# Mutating an antibody against a Streptomyces YrhB domain

The target, from a Streptomyces YrhB domain-containing protein: MIPESRARKIAEEFLAASRKAGEPELAIDWERGRVKSGVLVAPYNSVRFLQTRAPRDQLLDCWPILVDMSTGRARFGLLEERDFWR

The starting antibody Fv: VH: QVQLVQSGAEVKKPGASVKVSCRASGYTSNLFIISWVRQAPGQGLEWMGWITFFWGMGDYSQKLQGRVTMTTDTSTNTVYMELRTLQSDDTAVYYCARHTVRTRSSPDDDSSFVWGQGTTVTVSS VL: DVVMTQSPLSLPVTLGQPASISCRSSQSLVDSDGDSWLNWFQQGPGQSPRRLIYKASNRASGVPDRFSGSGSGTDFTLKISRVEAEDVGVYYCMQDLHKNYTFGGGTKVEIK

A model of the two together, with the target as the first chain:
């Protein structure tokens, strides 16, 4: 099992690598980050939404980053997995 | 073609509560925002609040904070607006409105905005 | 609250002629990205409102190109290049940057 601090760094690097040109600035919402069943669940959205918390600023397709703490692998969660990561 | 269908007209006494439903029909995803706006007879429009359907995050007008609650039911594609402690000046037509999906690739896509038919709420003593 | 002031309050128009509606906000509607958070809505007689313009100048889906919005900061204008009979109704501006979000008092457009 990797430590949470290393898993958080993996999640940050994964988000940064996933960002395409023209997308808004993104950040992980660490206030809502948690470890569940050996997986780091790292929700993210636009920097603007994280600052305003206004529904109109929310990007509606930002599924959380999941880091498997046994392997260090990161991926986005799937909508059908929402009972786990929501 | 998304349509928003609201619950029927209501007559209430002062001090009561009303709960208005707004159901999305047609092709629909869970990725939308519902606004609530009301219009008193012969008056302009008043924003009441917004809620994200899937995420359940709401933002209410300061005037109505503490009296209004918005909830969602994902199994029926329905949003509810409850207004408590009704007074005569709450008499209005209440509208729900659905925003377009905003996504990482389309963060400014707010081009679609669909309104429900309105729900008349009359508060009389 | 941000006060939204529309002028004129009543606008009689001739079919086929241009029309112009003004909206002024008591505070700047420009966000940190430079976008102006000003909407225009139209409400026909006995009908639900519909959005015409968002972010000051973007036409909403399905809105005819005779409608255009302009302005930034605190002064905004809605223009109809050639008024048609279906354009009657009350027009509202609305700001959605500063909570509480607020509407203008409305401009009634009617065919003379």

The site centers on the target stretch from Pro55 to Trp63. Heavy CDR-H2 covers Pro55, Trp63 and nearby Phe49, Leu79 and Trp85, while CDR-H3 follows the backbone at Leu60 and reaches toward Glu23 and Tyr44. The light chain faces Arg48 and Arg56.

Antibody residues are marked heavy or light and numbered sequentially along each chain; all others belong to the target. Every structure here is a model, and every outcome is computed rather than measured. Each variant is built from and compared with the incumbent, the best design so far.

1. What does heavy p.Leu31Ile do in CDR-H1? It is predicted to be neutral and is not kept. Isoleucine rests against Leu60 and Trp63 as leucine does, and heavy Ile33 also meets Leu60. This hydrophobic patch seems to accept either shape.

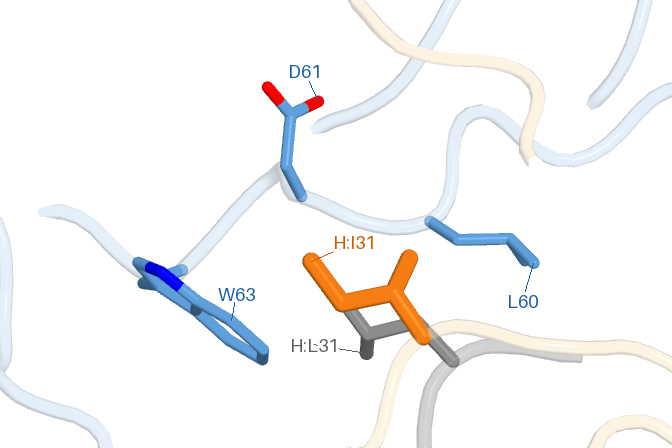
Heavy p.Leu31Ile beside Leu60, Asp61 and Trp63, with the old side chain gray, the new one orange and target residues blue. In every panel, a dashed line is a polar contact in that particular model; a bond that most other predictions lack is treated as absent in the text.

2. How do heavy p.Phe54Ile in CDR-H2 and heavy p.Arg104Lys in CDR-H3 fare together? They score level with the incumbent, which stays. Phenylalanine contacts Trp63, Leu79, Arg82, Trp85 and Arg86, whereas isoleucine retains only Leu79. Lysine preserves the hydrogen bond to Tyr44 but gives up the salt bridge with Glu23. The mutations could each be harmless, or their effects could cancel.

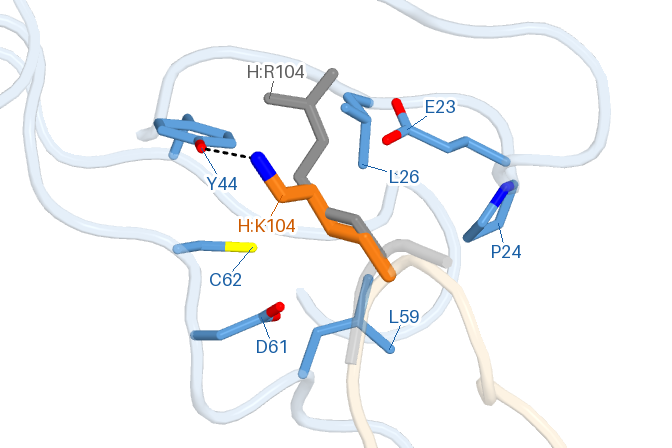
Heavy p.Arg104Lys among target Glu23, Tyr44, Asp61 and Cys62.

3. What follows from heavy p.Trp55Asp in CDR-H2? The prediction hardly moves, so tryptophan remains. Its ring lies against Gln58, Trp63 and Trp85, while aspartate only grazes Gln58 and Arg86. New contacts from heavy Ile33 to Pro55 and Leu60 may compensate for the missing ring.

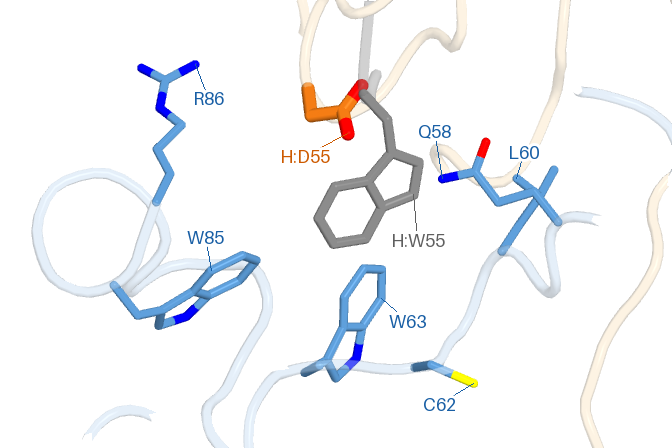
Heavy p.Trp55Asp near target Gln58, Trp63, Trp85 and Arg86.

4. Does heavy p.Phe54Ala make a difference? It scores about the same and is set aside. Alanine merely brushes Trp63, Leu79, Arg82 and Arg86, where phenylalanine makes firm contact. The ring apparently contributes less than its footprint suggests.

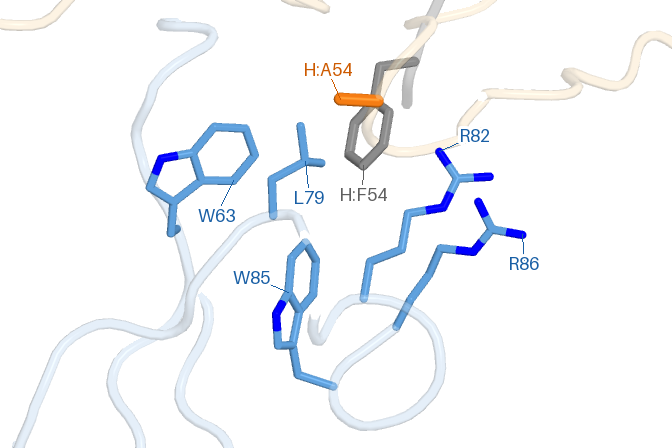
Heavy p.Phe54Ala facing target Trp63, Leu79, Arg82, Trp85 and Arg86.

5. What about light p.Asp96Ser in CDR-L3? There is no predicted gain or loss, and the incumbent holds. Aspartate makes a backbone hydrogen bond to Arg56, while serine has no lasting target contact. That bond appears dispensable here.

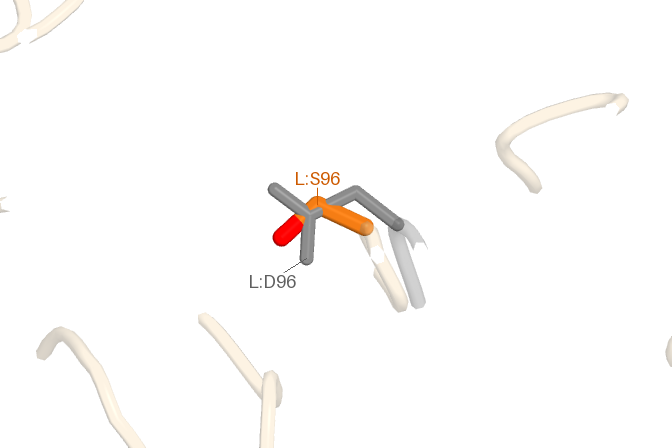
Light p.Asp96Ser, with the old binder superimposed on the new pose.

6. How does CDR-H3 take heavy p.Ser105Gly? The mutation is predicted to be neutral and goes no further. Serine's faint contact with Glu23 disappears, and elsewhere the backbone of heavy Phe54 gains a hydrogen bond to Arg86. Such a peripheral side chain probably has little to lose.

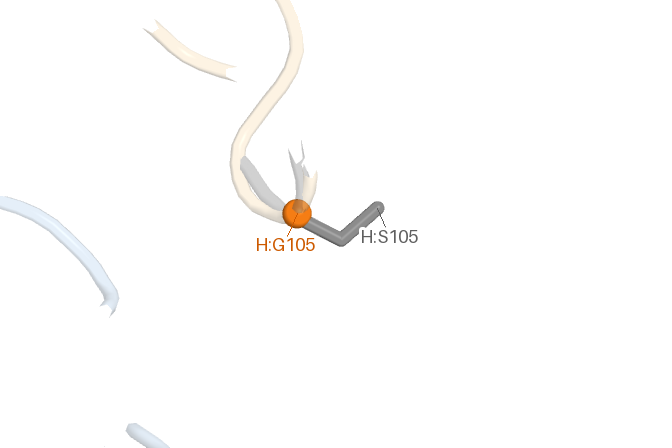
A close view of heavy p.Ser105Gly.

7. What happens when heavy p.Trp55Thr joins light p.Asp31Asn in CDR-L1? The variant scores above the incumbent and replaces it. Threonine gives up tryptophan's packing and only skims Arg86. Asparagine trades aspartate's salt bridge with Arg48 for glancing contacts with Arg48 and Arg56. Meanwhile heavy Ile33 settles against Pro55, Gln58 and Leu60, as heavy Thr52 and heavy Asp59 leave Pro55. The interface may seat better overall, but neither mutation can be credited alone.

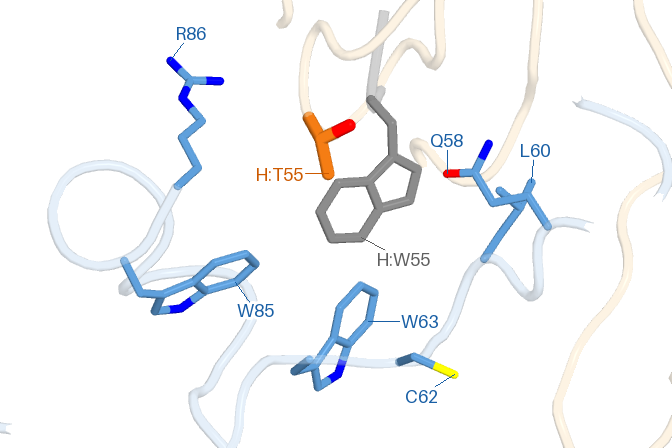
Heavy p.Trp55Thr near target Gln58, Trp63, Trp85 and Arg86.

8. What does reversing a charge with light p.Lys99Glu do in CDR-L3? It brings a predicted loss and is dropped. Lysine has no persistent target contact, and glutamate just reaches Arg53. An acid near an arginine looks attractive, so the contacts do not explain this result.

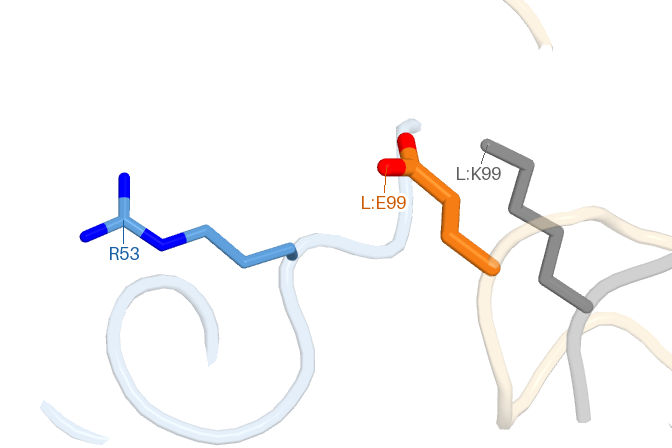
Light p.Lys99Glu beside target Arg53.

9. Does lengthening a CDR-H3 acid with heavy p.Asp110Glu matter? The variant scores on a par with the incumbent, so aspartate stays. The charge is conserved and neither side chain steadily engages the target in this design, which fits the outcome.

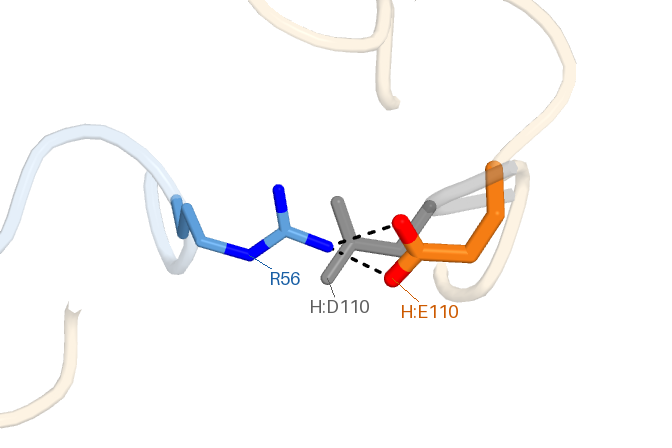
Heavy p.Asp110Glu near target Arg56.

10. Where do heavy p.Arg102Pro in CDR-H3 and light p.Tyr101Phe in CDR-L3 lead? They score far below the incumbent and are discarded. Proline keeps the backbone hydrogen bond with Leu60 and meets Leu59, but loses arginine's packing against Arg56 and its hydrogen bond to that residue's backbone. Phenylalanine preserves tyrosine's contact with Pro55, although heavy His99 loses its own. The lost hold on Arg56 is a plausible cause, but neither mutation is tested separately.

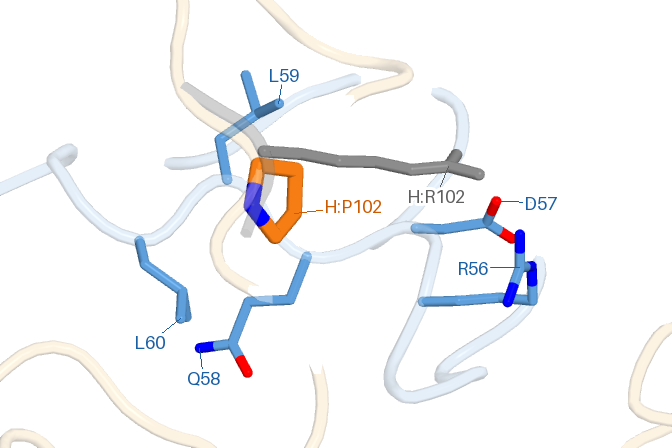
Heavy p.Arg102Pro along the target stretch from Arg56 to Leu60.

11. How does heavy p.Thr55Pro play out? It is predicted to be deleterious, and threonine stays. Where threonine only skims Arg86, proline contacts Arg82 and Trp85, and its backbone hydrogen-bonds to Arg86. However, heavy Thr52 loses its hydrogen bond to Gln58, and heavy Met57 leaves Phe49. The rigid ring may reshape CDR-H2 at its neighbors' expense.

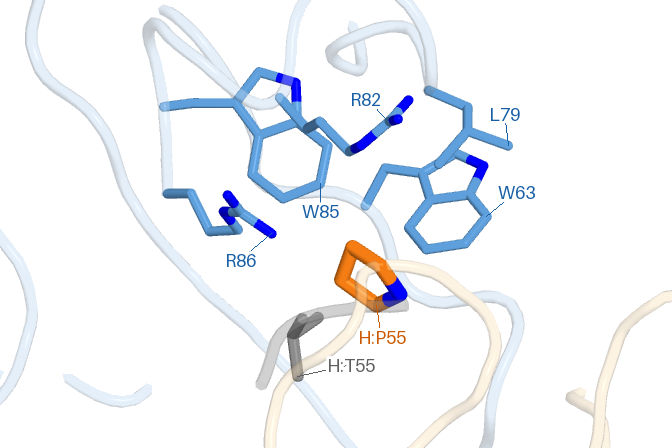
Heavy p.Thr55Pro facing target Arg82, Trp85 and Arg86.

12. What does heavy p.Arg104Lys do alone? It yields a predicted gain and is carried forward. Lysine forgoes arginine's hydrogen bonds to Ser18 and salt bridge with Glu23. It still hydrogen-bonds to Tyr44 and, through its backbone, to Asp61, while lying against Glu23, Asp61 and Cys62. The slimmer side chain may fit more easily. In variant 2, the accompanying mutation or the different background could have masked that benefit.

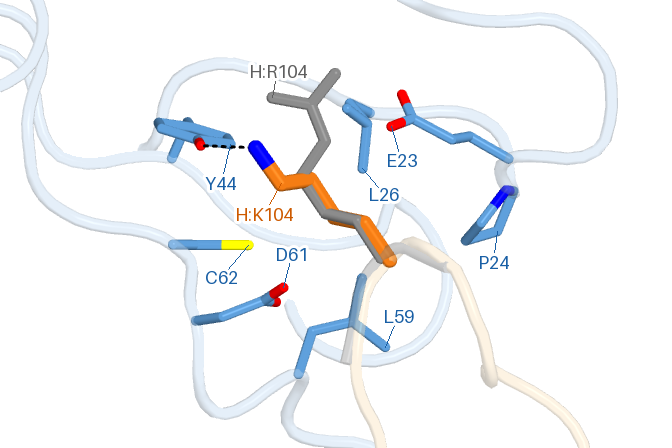
Heavy p.Arg104Lys surrounded by target Glu23, Leu26, Tyr44, Asp61 and Cys62.

13. What comes of adding bulk to CDR-H2 with heavy p.Met57Trp? The prediction is essentially unchanged, and methionine remains. Tryptophan keeps the contact with Phe49 and extends to Arg32 and Arg53. Aromatic rings can stack with arginines, but the wider coverage seems to offer no net benefit.

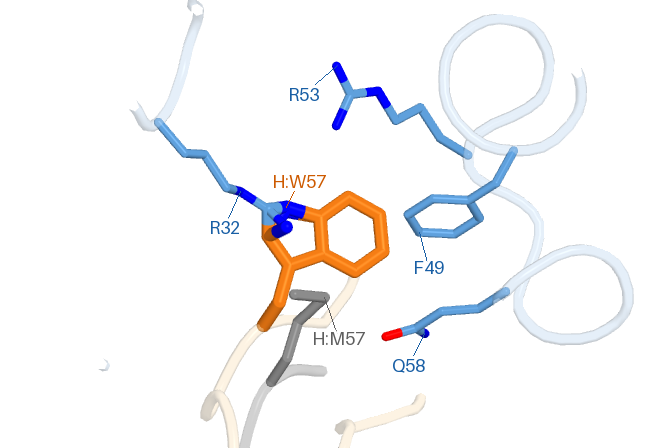
Heavy p.Met57Trp beside target Arg32, Phe49, Arg53 and Gln58.

14. How does light p.Asp96Ser fare in the present incumbent? Again it is predicted to be neutral and is not adopted. Aspartate now forms a salt bridge with Arg56, which serine replaces with a backbone hydrogen bond. Light Tyr101 also gains a hydrogen bond to the backbone of Arg56, perhaps balancing the exchange.

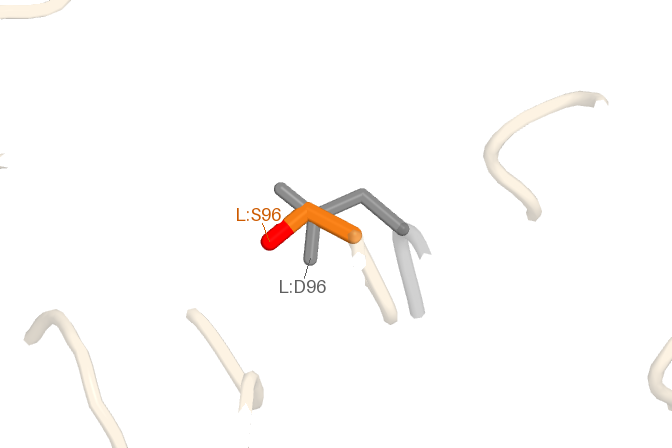
Light p.Asp96Ser, with the earlier binder overlaid on the new pose.

15. What is the effect of light p.Trp37Leu in CDR-L1? It is predicted to be beneficial, and the variant becomes the incumbent. Leucine lies against Arg56 as tryptophan does. Heavy Asp110 now forms a salt bridge with Arg56, and light Ser32 hydrogen-bonds to Arg48. The smaller side chain may make room for these interactions, apparently outweighing the new proximity of positively charged light Lys55 to Arg56.

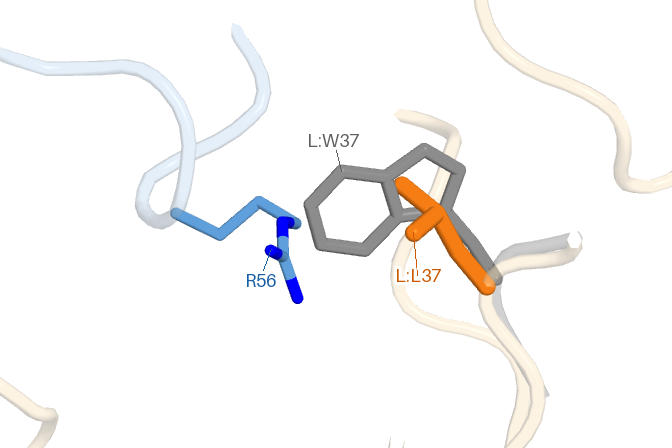
Light p.Trp37Leu beside target Arg56, with the old binder superimposed on the new pose.

The best design is variant 15, which carries heavy p.Trp55Thr, heavy p.Arg104Lys, light p.Asp31Asn and light p.Trp37Leu. It scores far above the start, and its interface is modeled with confidence.

Its sequence: VH: QVQLVQSGAEVKKPGASVKVSCRASGYTSNLFIISWVRQAPGQGLEWMGWITFFTGMGDYSQKLQGRVTMTTDTSTNTVYMELRTLQSDDTAVYYCARHTVRTKSSPDDDSSFVWGQGTTVTVSS VL: DVVMTQSPLSLPVTLGQPASISCRSSQSLVNSDGDSLLNWFQQGPGQSPRRLIYKASNRASGVPDRFSGSGSGTDFTLKISRVEAEDVGVYYCMQDLHKNYTFGGGTKVEIK

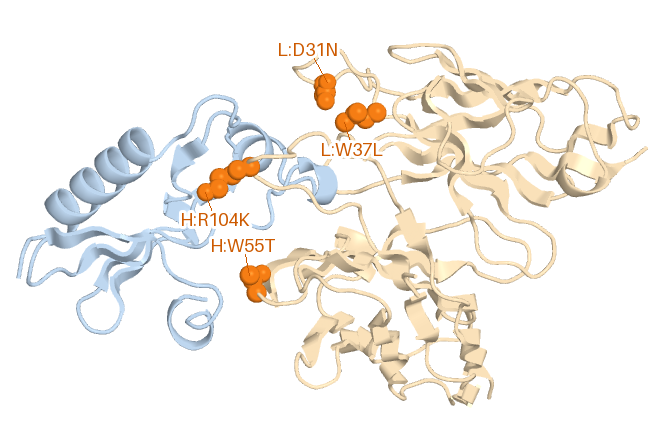
The final complex, with the target pale blue, the binder pale orange and side chains that differ from the start as orange spheres.

The predictions favor a binder that surrounds Arg56. Heavy Arg102 holds its backbone, heavy Asp110 and light Asp96 supply opposite charges, and leucine suits light position 37 better than tryptophan. Serine can stand in at light position 96. Nearby, light Ser32 and light Asp33 provide polar partners for Arg48.

Around Pro55 and Leu60, the favored design offers hydrophobic surfaces from heavy Leu31, heavy Ile33, heavy Trp50 and light Tyr101. CDR-H3 makes backbone hydrogen bonds to Leu60 and Asp61, with lysine preferred at heavy position 104 beside Tyr44.

Large aromatics appear optional at heavy positions 54, 55 and 57, where more contact does not reliably improve predicted binding. The predictions argue against proline at heavy position 55, glutamate at light position 99 and, most strongly, heavy p.Arg102Pro combined with light p.Tyr101Phe.